Engineer: Which surface does this minibinder cover on its target, the Holliday junction nuclease RuvC from Microbacterium?

Analyst: It lies across a helix and the neighbouring strand and loops, where hydrophobic patches sit among charged side chains. All structures and outcomes here are computed predictions, not assay measurements.

Engineer: The target sequence is: MTVVLGVDPSLTTSGCALVKFGGAADAWGPTWETWRGLGVKPDVESTATSFRRMRLMLTEILAFVPPRLDLSVVEGPSMGSKHAALADERAGLRWLLVSQLIARGPVVVVSPNTRQALSGVGPIPRGTTPRKRKQMVTEAVRAMLPDVRVPDDNVADAVAMAAAGGYALGLDLPYGAKQISAHSNVAWPVIER

The starting binder is: SLRTVPLKDMPNEERQRVIHETLKRALFSDDDEAALEEVAAEGIAGVRLTPESVEFIRRLIRI

Backbone model:
């Protein structure tokens, strides 16, 4: 049984996806589980309440993560957003999450651009709004994996990453040329059997 | 009158909501252990948790 996690950590809503495949009990193919971490905006903003916010989100992400993983794929930061709101807190959450996941198995961090390419979305016209871009990505993930519950873009991002990690470990996916190219540019860890 | 339900037996949406509400109460209090004891005694989100489910959440908080 191969078990792969994909996570898009966020202080507001984190997307999470887990795929299991290659076991005898999976006679009907891979099984998927998806969930969301729901954040809490504290009434009083302070170092202590920011940390409580991070702990809550970390814990919600990990609530359905098994103790052993063959691979975790985590979305990394967007370059050039050093002054974005909550940038330190988002980085803190990501590293806390990575610290927990490396205890369970190998971890790969992918950029938002790589995650978008792995989703299977087609060319995105110049000037496309962030909202429309997210919709296009979500629809591409749903088309690639129509049996997986993808309620929003946060879960779509997580599914794209779990699928990519699964593909590296032998999961059968209908990847096209652009997804194969993006996948080949990721430094997947050597998984000894 | 609250039914006692293990987390593992809840539908996923209910389980996520119960965990979320419990973590909110525990992690935004000054004493997370006291908050968990109150949840165990009173229930949360319309259900009462088994001792095993409370311990599962306690372990999550210690991460």
């Amino acid at each position: 049984m191969t078990v792969v996690l994909g996570v898009d950590p966020s202080l507001t809503t984190s997307g999470c996806a887990l795929v299991k495949f290659g076991g005898a009990a999976d006679a009907w193919g891979p099984t998927w589980e998806t969930w969301r971490g729901l954040g809490v905006k504290p009434d009083v903003e302070s170092t202590a309440t920011s940390f409580r916010r991070m702990r809550l989100m970390l814990t919600e992400i990990l609530a359905f993560v098994p103790p052993r993983l063959d691979l975790s794929v985590v979305e990394g930061p967007s370059m050039g957003s050093k002054h974005a709101a909550l940038a330190d807190e988002r980085a803190g959450l990501r590293w806390l999450l990575v610290s927990q996941l490396i205890a369970r198995g190998p971890v790969v961090v992918v950029s938002p651009n790589t995650r978008q390419a792995l989703s299977g979305v087609g060319p995105i016209p110049r000037g496309t709004t962030p909202r429309k871009r997210k919709q296009m990505v979500t629809e591409a993930v749903r088309a690639m994996l129509p049996d997986v519950r993808v309620p929003d873009d946060n879960v779509a991002d997580a599914v794209a990453m779990a699928a990519a990690g699964g593909y590296a470990l032998g999961l059968d996916l209908p990847y096209g040329a652009k997804q194969i190219s993006a996948h080949s540019n990721v430094a997947w860890p050597v998984i000894e059997r | 009158s609250l039914r006692t339900v293990p987390l593992k037996d809840m539908p996923n949406e209910e389980r996520q909501r119960v965990i979320h509400e419990t973590l909110k109460r525990a992690l935004f209090s000054d004493d997370d252990e006291a908050a968990l004891e109150e949840v165990a005694a009173e229930g949360i989100a319309g259900v009462r948790l088994t001792p095993e489910s409370v311990e599962f959440i306690r372990r999550l908080i210690r991460i």

The first variant changes the binder with H20M and S29Y. What happens?

Analyst: The modelled interface deteriorates. His20, in the binder's first helix, packs against target Leu38 and Glu60 and hydrogen-bonds to that glutamate, while binder loop residue Ser29 only grazes target Arg52. The variant has no reliable placement. Methionine cannot donate that hydrogen bond, but either change could be responsible.

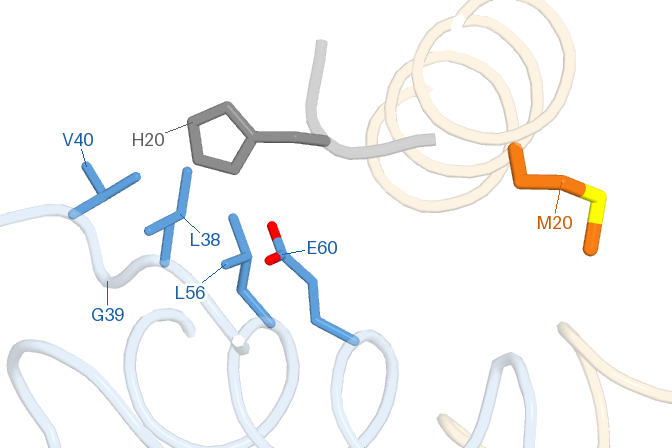
H20M laid onto the earlier pose near target Leu38 and Glu60, with the old side chain gray, the new one orange and target residues blue. Only one of the repeated predictions is pictured each time, with dashes for its possible hydrogen bonds; a bond that most other predictions lack is treated as absent in the text.

Engineer: What about H20N alone?

Analyst: Again the modelled interface deteriorates, leaving the pose uncertain. Asparagine can donate a hydrogen bond, so polarity alone seems insufficient. Histidine's ring may offer both the reach to target Glu60 and a surface for Leu38.

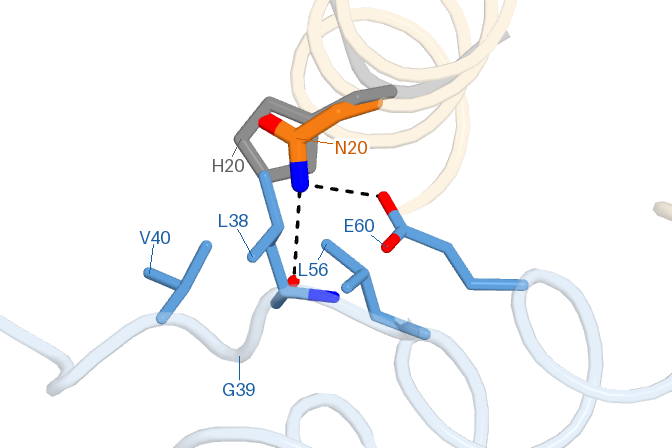
H20N beside target Leu38, Val40 and Glu60.

Engineer: How does N12L fare?

Analyst: The modelled interface holds about level. Binder Asn12 has no steady target contact, whereas leucine reaches target Phe64. Meanwhile, binder Arg15 loses its salt bridge to target Glu33, which may offset the new packing.

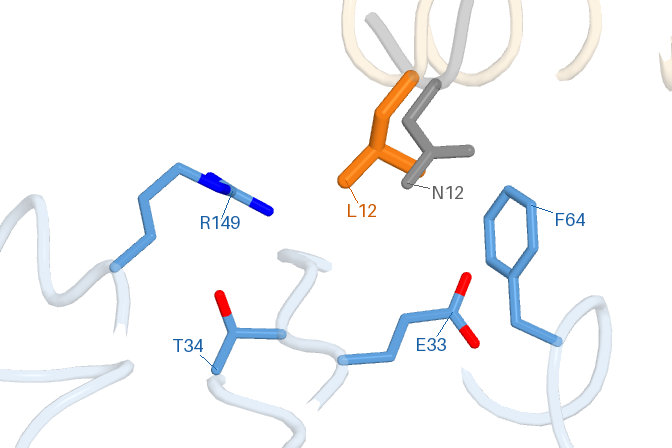
N12L with target Glu33, Phe64 and Arg149.

Engineer: And Q16I together with I61E?

Analyst: The pair makes the modelled interface deteriorate. In the starting design, Gln16 rests on target Trp35, and Ile61, in the third helix, hydrogen-bonds through its backbone to target Arg55. No dependable pose emerges for the variant, so I cannot separate the branched side chain's effect from the new charge's.

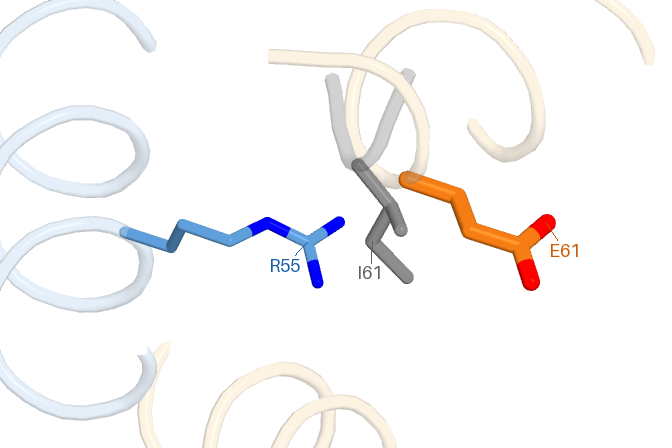
I61E overlaid on the earlier pose beside target Arg55.

Engineer: What does K24L do?

Analyst: The modelled interface deteriorates. Binder Lys24 lies against Val40 in a target loop, and with leucine the binder's position becomes unclear. Leucine might seem a natural partner for valine, so that contact doesn't explain the result.

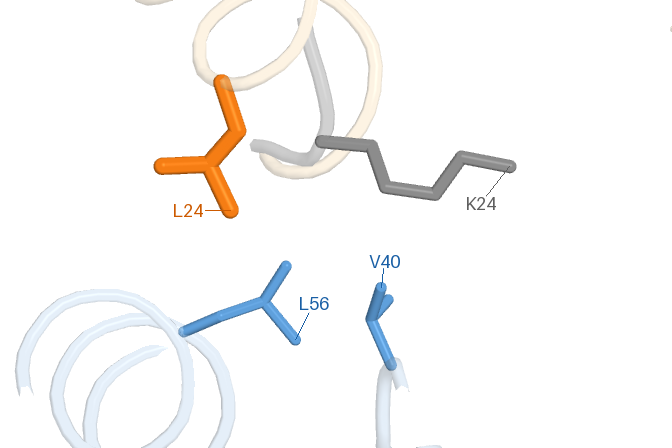
K24L superimposed on the earlier pose near target Val40 and Leu56.

Engineer: Suppose we make I61V.

Analyst: That leaves the modelled interface essentially unchanged. Valine keeps the hydrogen bond to target Arg55, as suits a backbone contact. Binder Ile63 gains packing on target Leu58 and Thr59, while binder Leu23 loses target Leu56. The starting design remains the current lead.

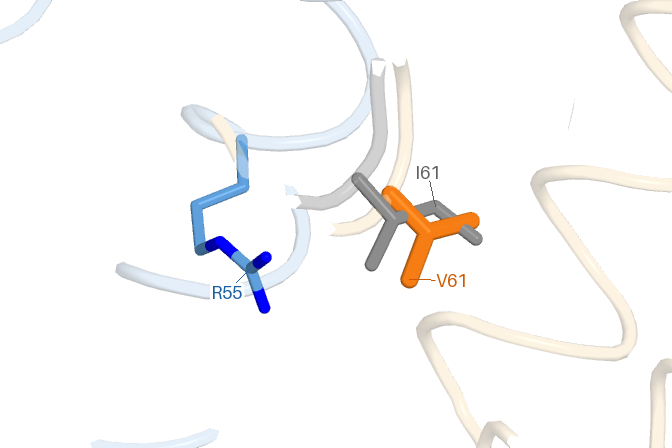
I61V next to target Arg55.

Engineer: How about L27Q?

Analyst: With glutamine, the modelled interface deteriorates. Leu27, in the binder's first helix, packs against Arg55 and Leu56 on the target helix, and the variant has no trustworthy pose. A polar amide probably suits leucine and the hydrocarbon stem of arginine poorly.

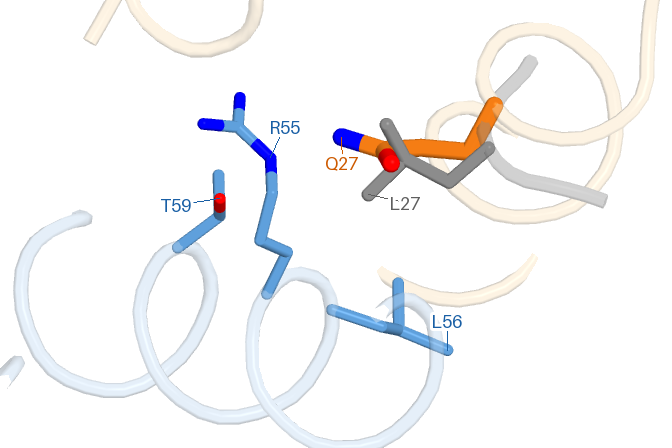
L27Q facing target Arg55, Leu56 and Thr59.

Engineer: What comes of N12S with D30N?

Analyst: The modelled interface stays much the same. Binder Ser12, like asparagine, makes no steady contact. Asp30, in a binder loop, forms a salt bridge with target Arg52, which neutral Asn30 merely brushes. Binder Gln16 also leaves target Trp35. The salt bridge looks dispensable, at least in this pairing.

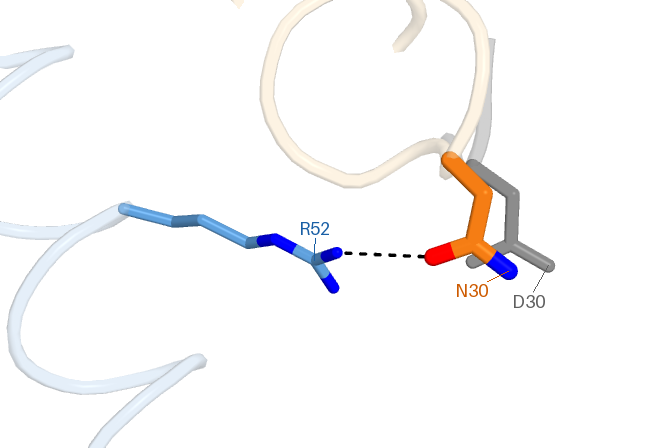
D30N near target Arg52.

Engineer: And L60E, in the binder's third helix?

Analyst: Here the modelled interface deteriorates. Binder Leu60 covers target Thr59 and Ala63, and the glutamate variant cannot be placed with confidence. Burying a charge against these small, uncharged residues is probably costly.

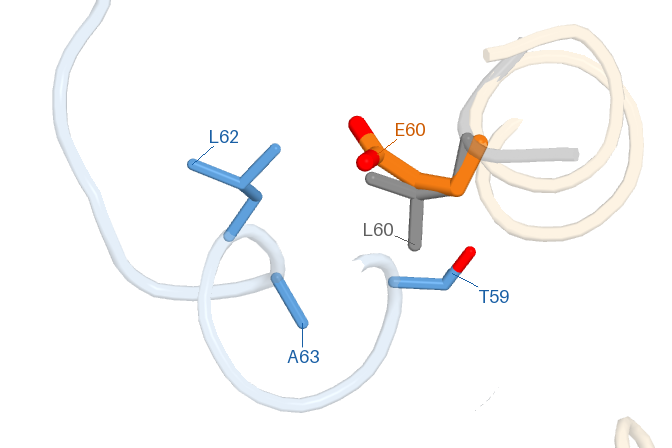
L60E by target Thr59, Leu62 and Ala63.

Engineer: What is the effect of Q16M?

Analyst: The modelled interface improves greatly, and this variant becomes the current lead. Where binder Gln16 packs only on target Trp35, methionine also reaches target Glu60 and Phe64. Its flexible, nonpolar chain plausibly fills the space between strand and helix better. Binder Asn12 also gains a hydrogen bond to the backbone of target Thr34.

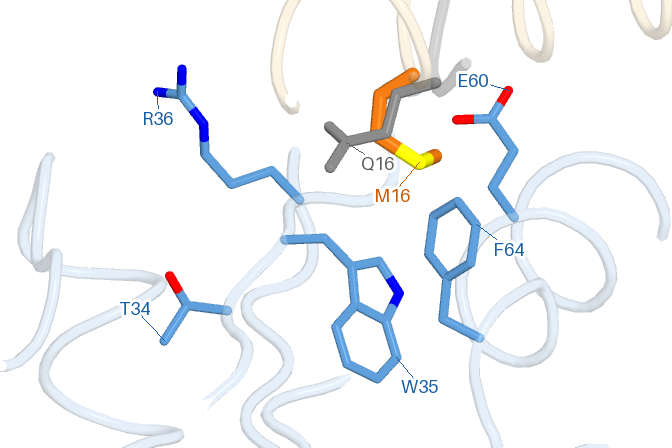
Q16M among target Trp35, Arg36, Glu60 and Phe64.

Engineer: On that lead, what do E13R and I19V do?

Analyst: The modelled interface deteriorates sharply, with no convincing pose. In the current lead, Glu13 forms a salt bridge with target Arg36, and Ile19 packs on target Phe64. Arginine would put like charges together and valine would shorten the packing side chain. Either or both could matter.

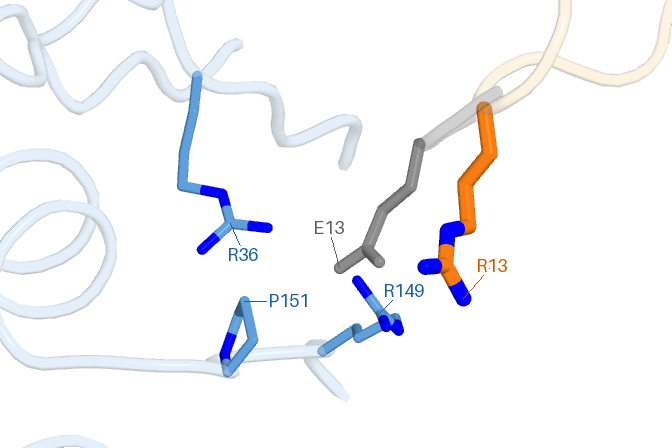
E13R near target Arg36, Arg149 and Pro151.

Engineer: What about L27N?

Analyst: Compared with the current lead, the modelled interface deteriorates severely. Leucine's packing on target Arg55 and Leu56 gives way to an unresolved pose. As with glutamine, the likely trouble is a polar group where the target prefers a hydrophobic one.

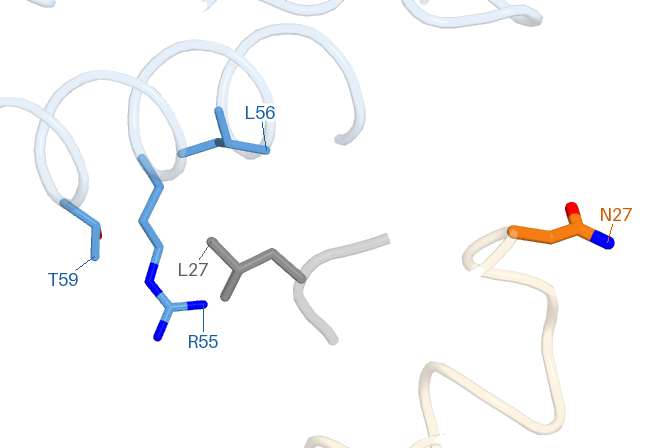
L27N laid onto the earlier pose at target Arg55, Leu56 and Thr59.

Engineer: How does N12P turn out?

Analyst: The modelled interface improves, making this the current lead, with Met16 retained. Binder Asn12 hydrogen-bonds to target Arg149 and the Thr34 backbone, and packs on Arg149. Proline keeps only the packing, but binder Glu13 gains a salt bridge to Arg149. Binder Met16 trades target Trp35 and Phe64 for Arg36, and binder His20 picks up target Gly39. Proline may steady the start of the first helix and favor this rearrangement.

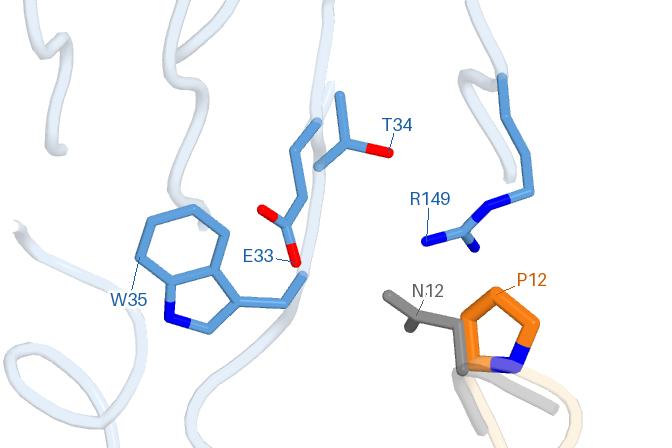
N12P with target Thr34, Trp35 and Arg149.

Engineer: And L27F combined with A45K?

Analyst: The modelled interface improves, and both changes join the current lead. Binder Phe27 keeps leucine's contacts with target Arg55 and Leu56 and adds Thr59. Binder loop position 45 has no steady target contact as alanine or lysine. Elsewhere, binder His20 loses target Gly39, and binder Lys24 and Phe28 lose target Leu56. This variant alone cannot apportion the credit.

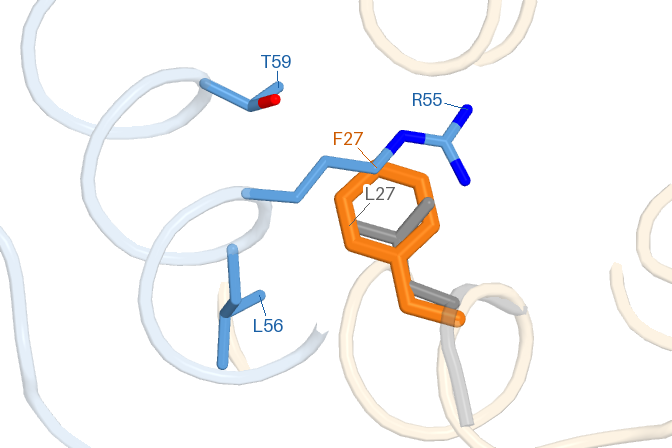
L27F against target Arg55, Leu56 and Thr59.

Engineer: What happens with F27L, keeping Lys45?

Analyst: The modelled interface deteriorates. Binder Leu27 still meets target Arg55 and Leu56 but gives up Thr59, although binder Leu60 gains that contact. This isolates phenylalanine as helpful, probably because its broad ring covers more of the target helix.

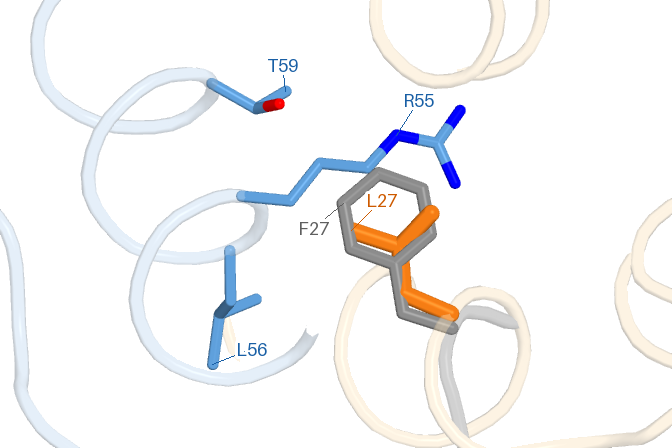
F27L alongside target Arg55, Leu56 and Thr59.

Engineer: Which design is best overall?

Analyst: The one carrying N12P, Q16M, L27F and A45K, whose modelled interface is confident and greatly improved over the start. Its sequence is: SLRTVPLKDMPPEERMRVIHETLKRAFFSDDDEAALEEVAAEGIKGVRLTPESVEFIRRLIRI

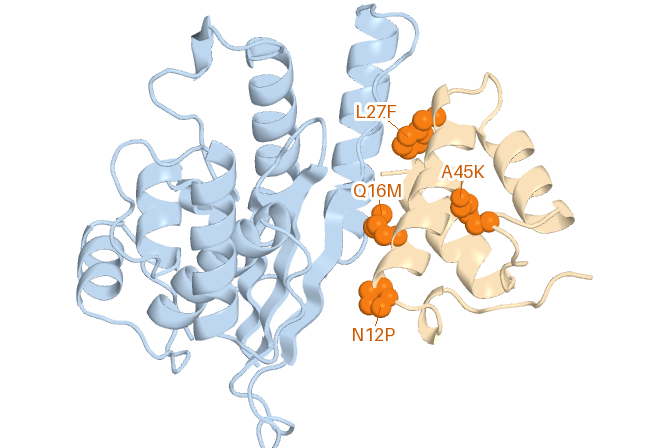
The final complex, with the target pale blue, the binder pale orange and side chains that differ from the start as orange spheres.

Engineer: So what does this target want from a binder?

Analyst: The predictions favor a first helix bearing flexible, nonpolar methionine at 16 against target Arg36 and Glu60, histidine at 20 for target Leu38 and Glu60, and phenylalanine at 27 across target Arg55, Leu56 and Thr59. They also favor proline at 12 beside target Arg149, and lysine over leucine at 24 against target Val40.

Binder Glu13 pairs with target Arg36 and Arg149, and binder Ile19 packs on target Phe64, though neither is tested alone. In the binder's third helix, the predictions favor keeping leucine at 60 over target Ala63, while position 61 bonds through its backbone and accepts isoleucine or valine. They argue against polar amides at binder position 27, asparagine at 20 and a negative charge at 60.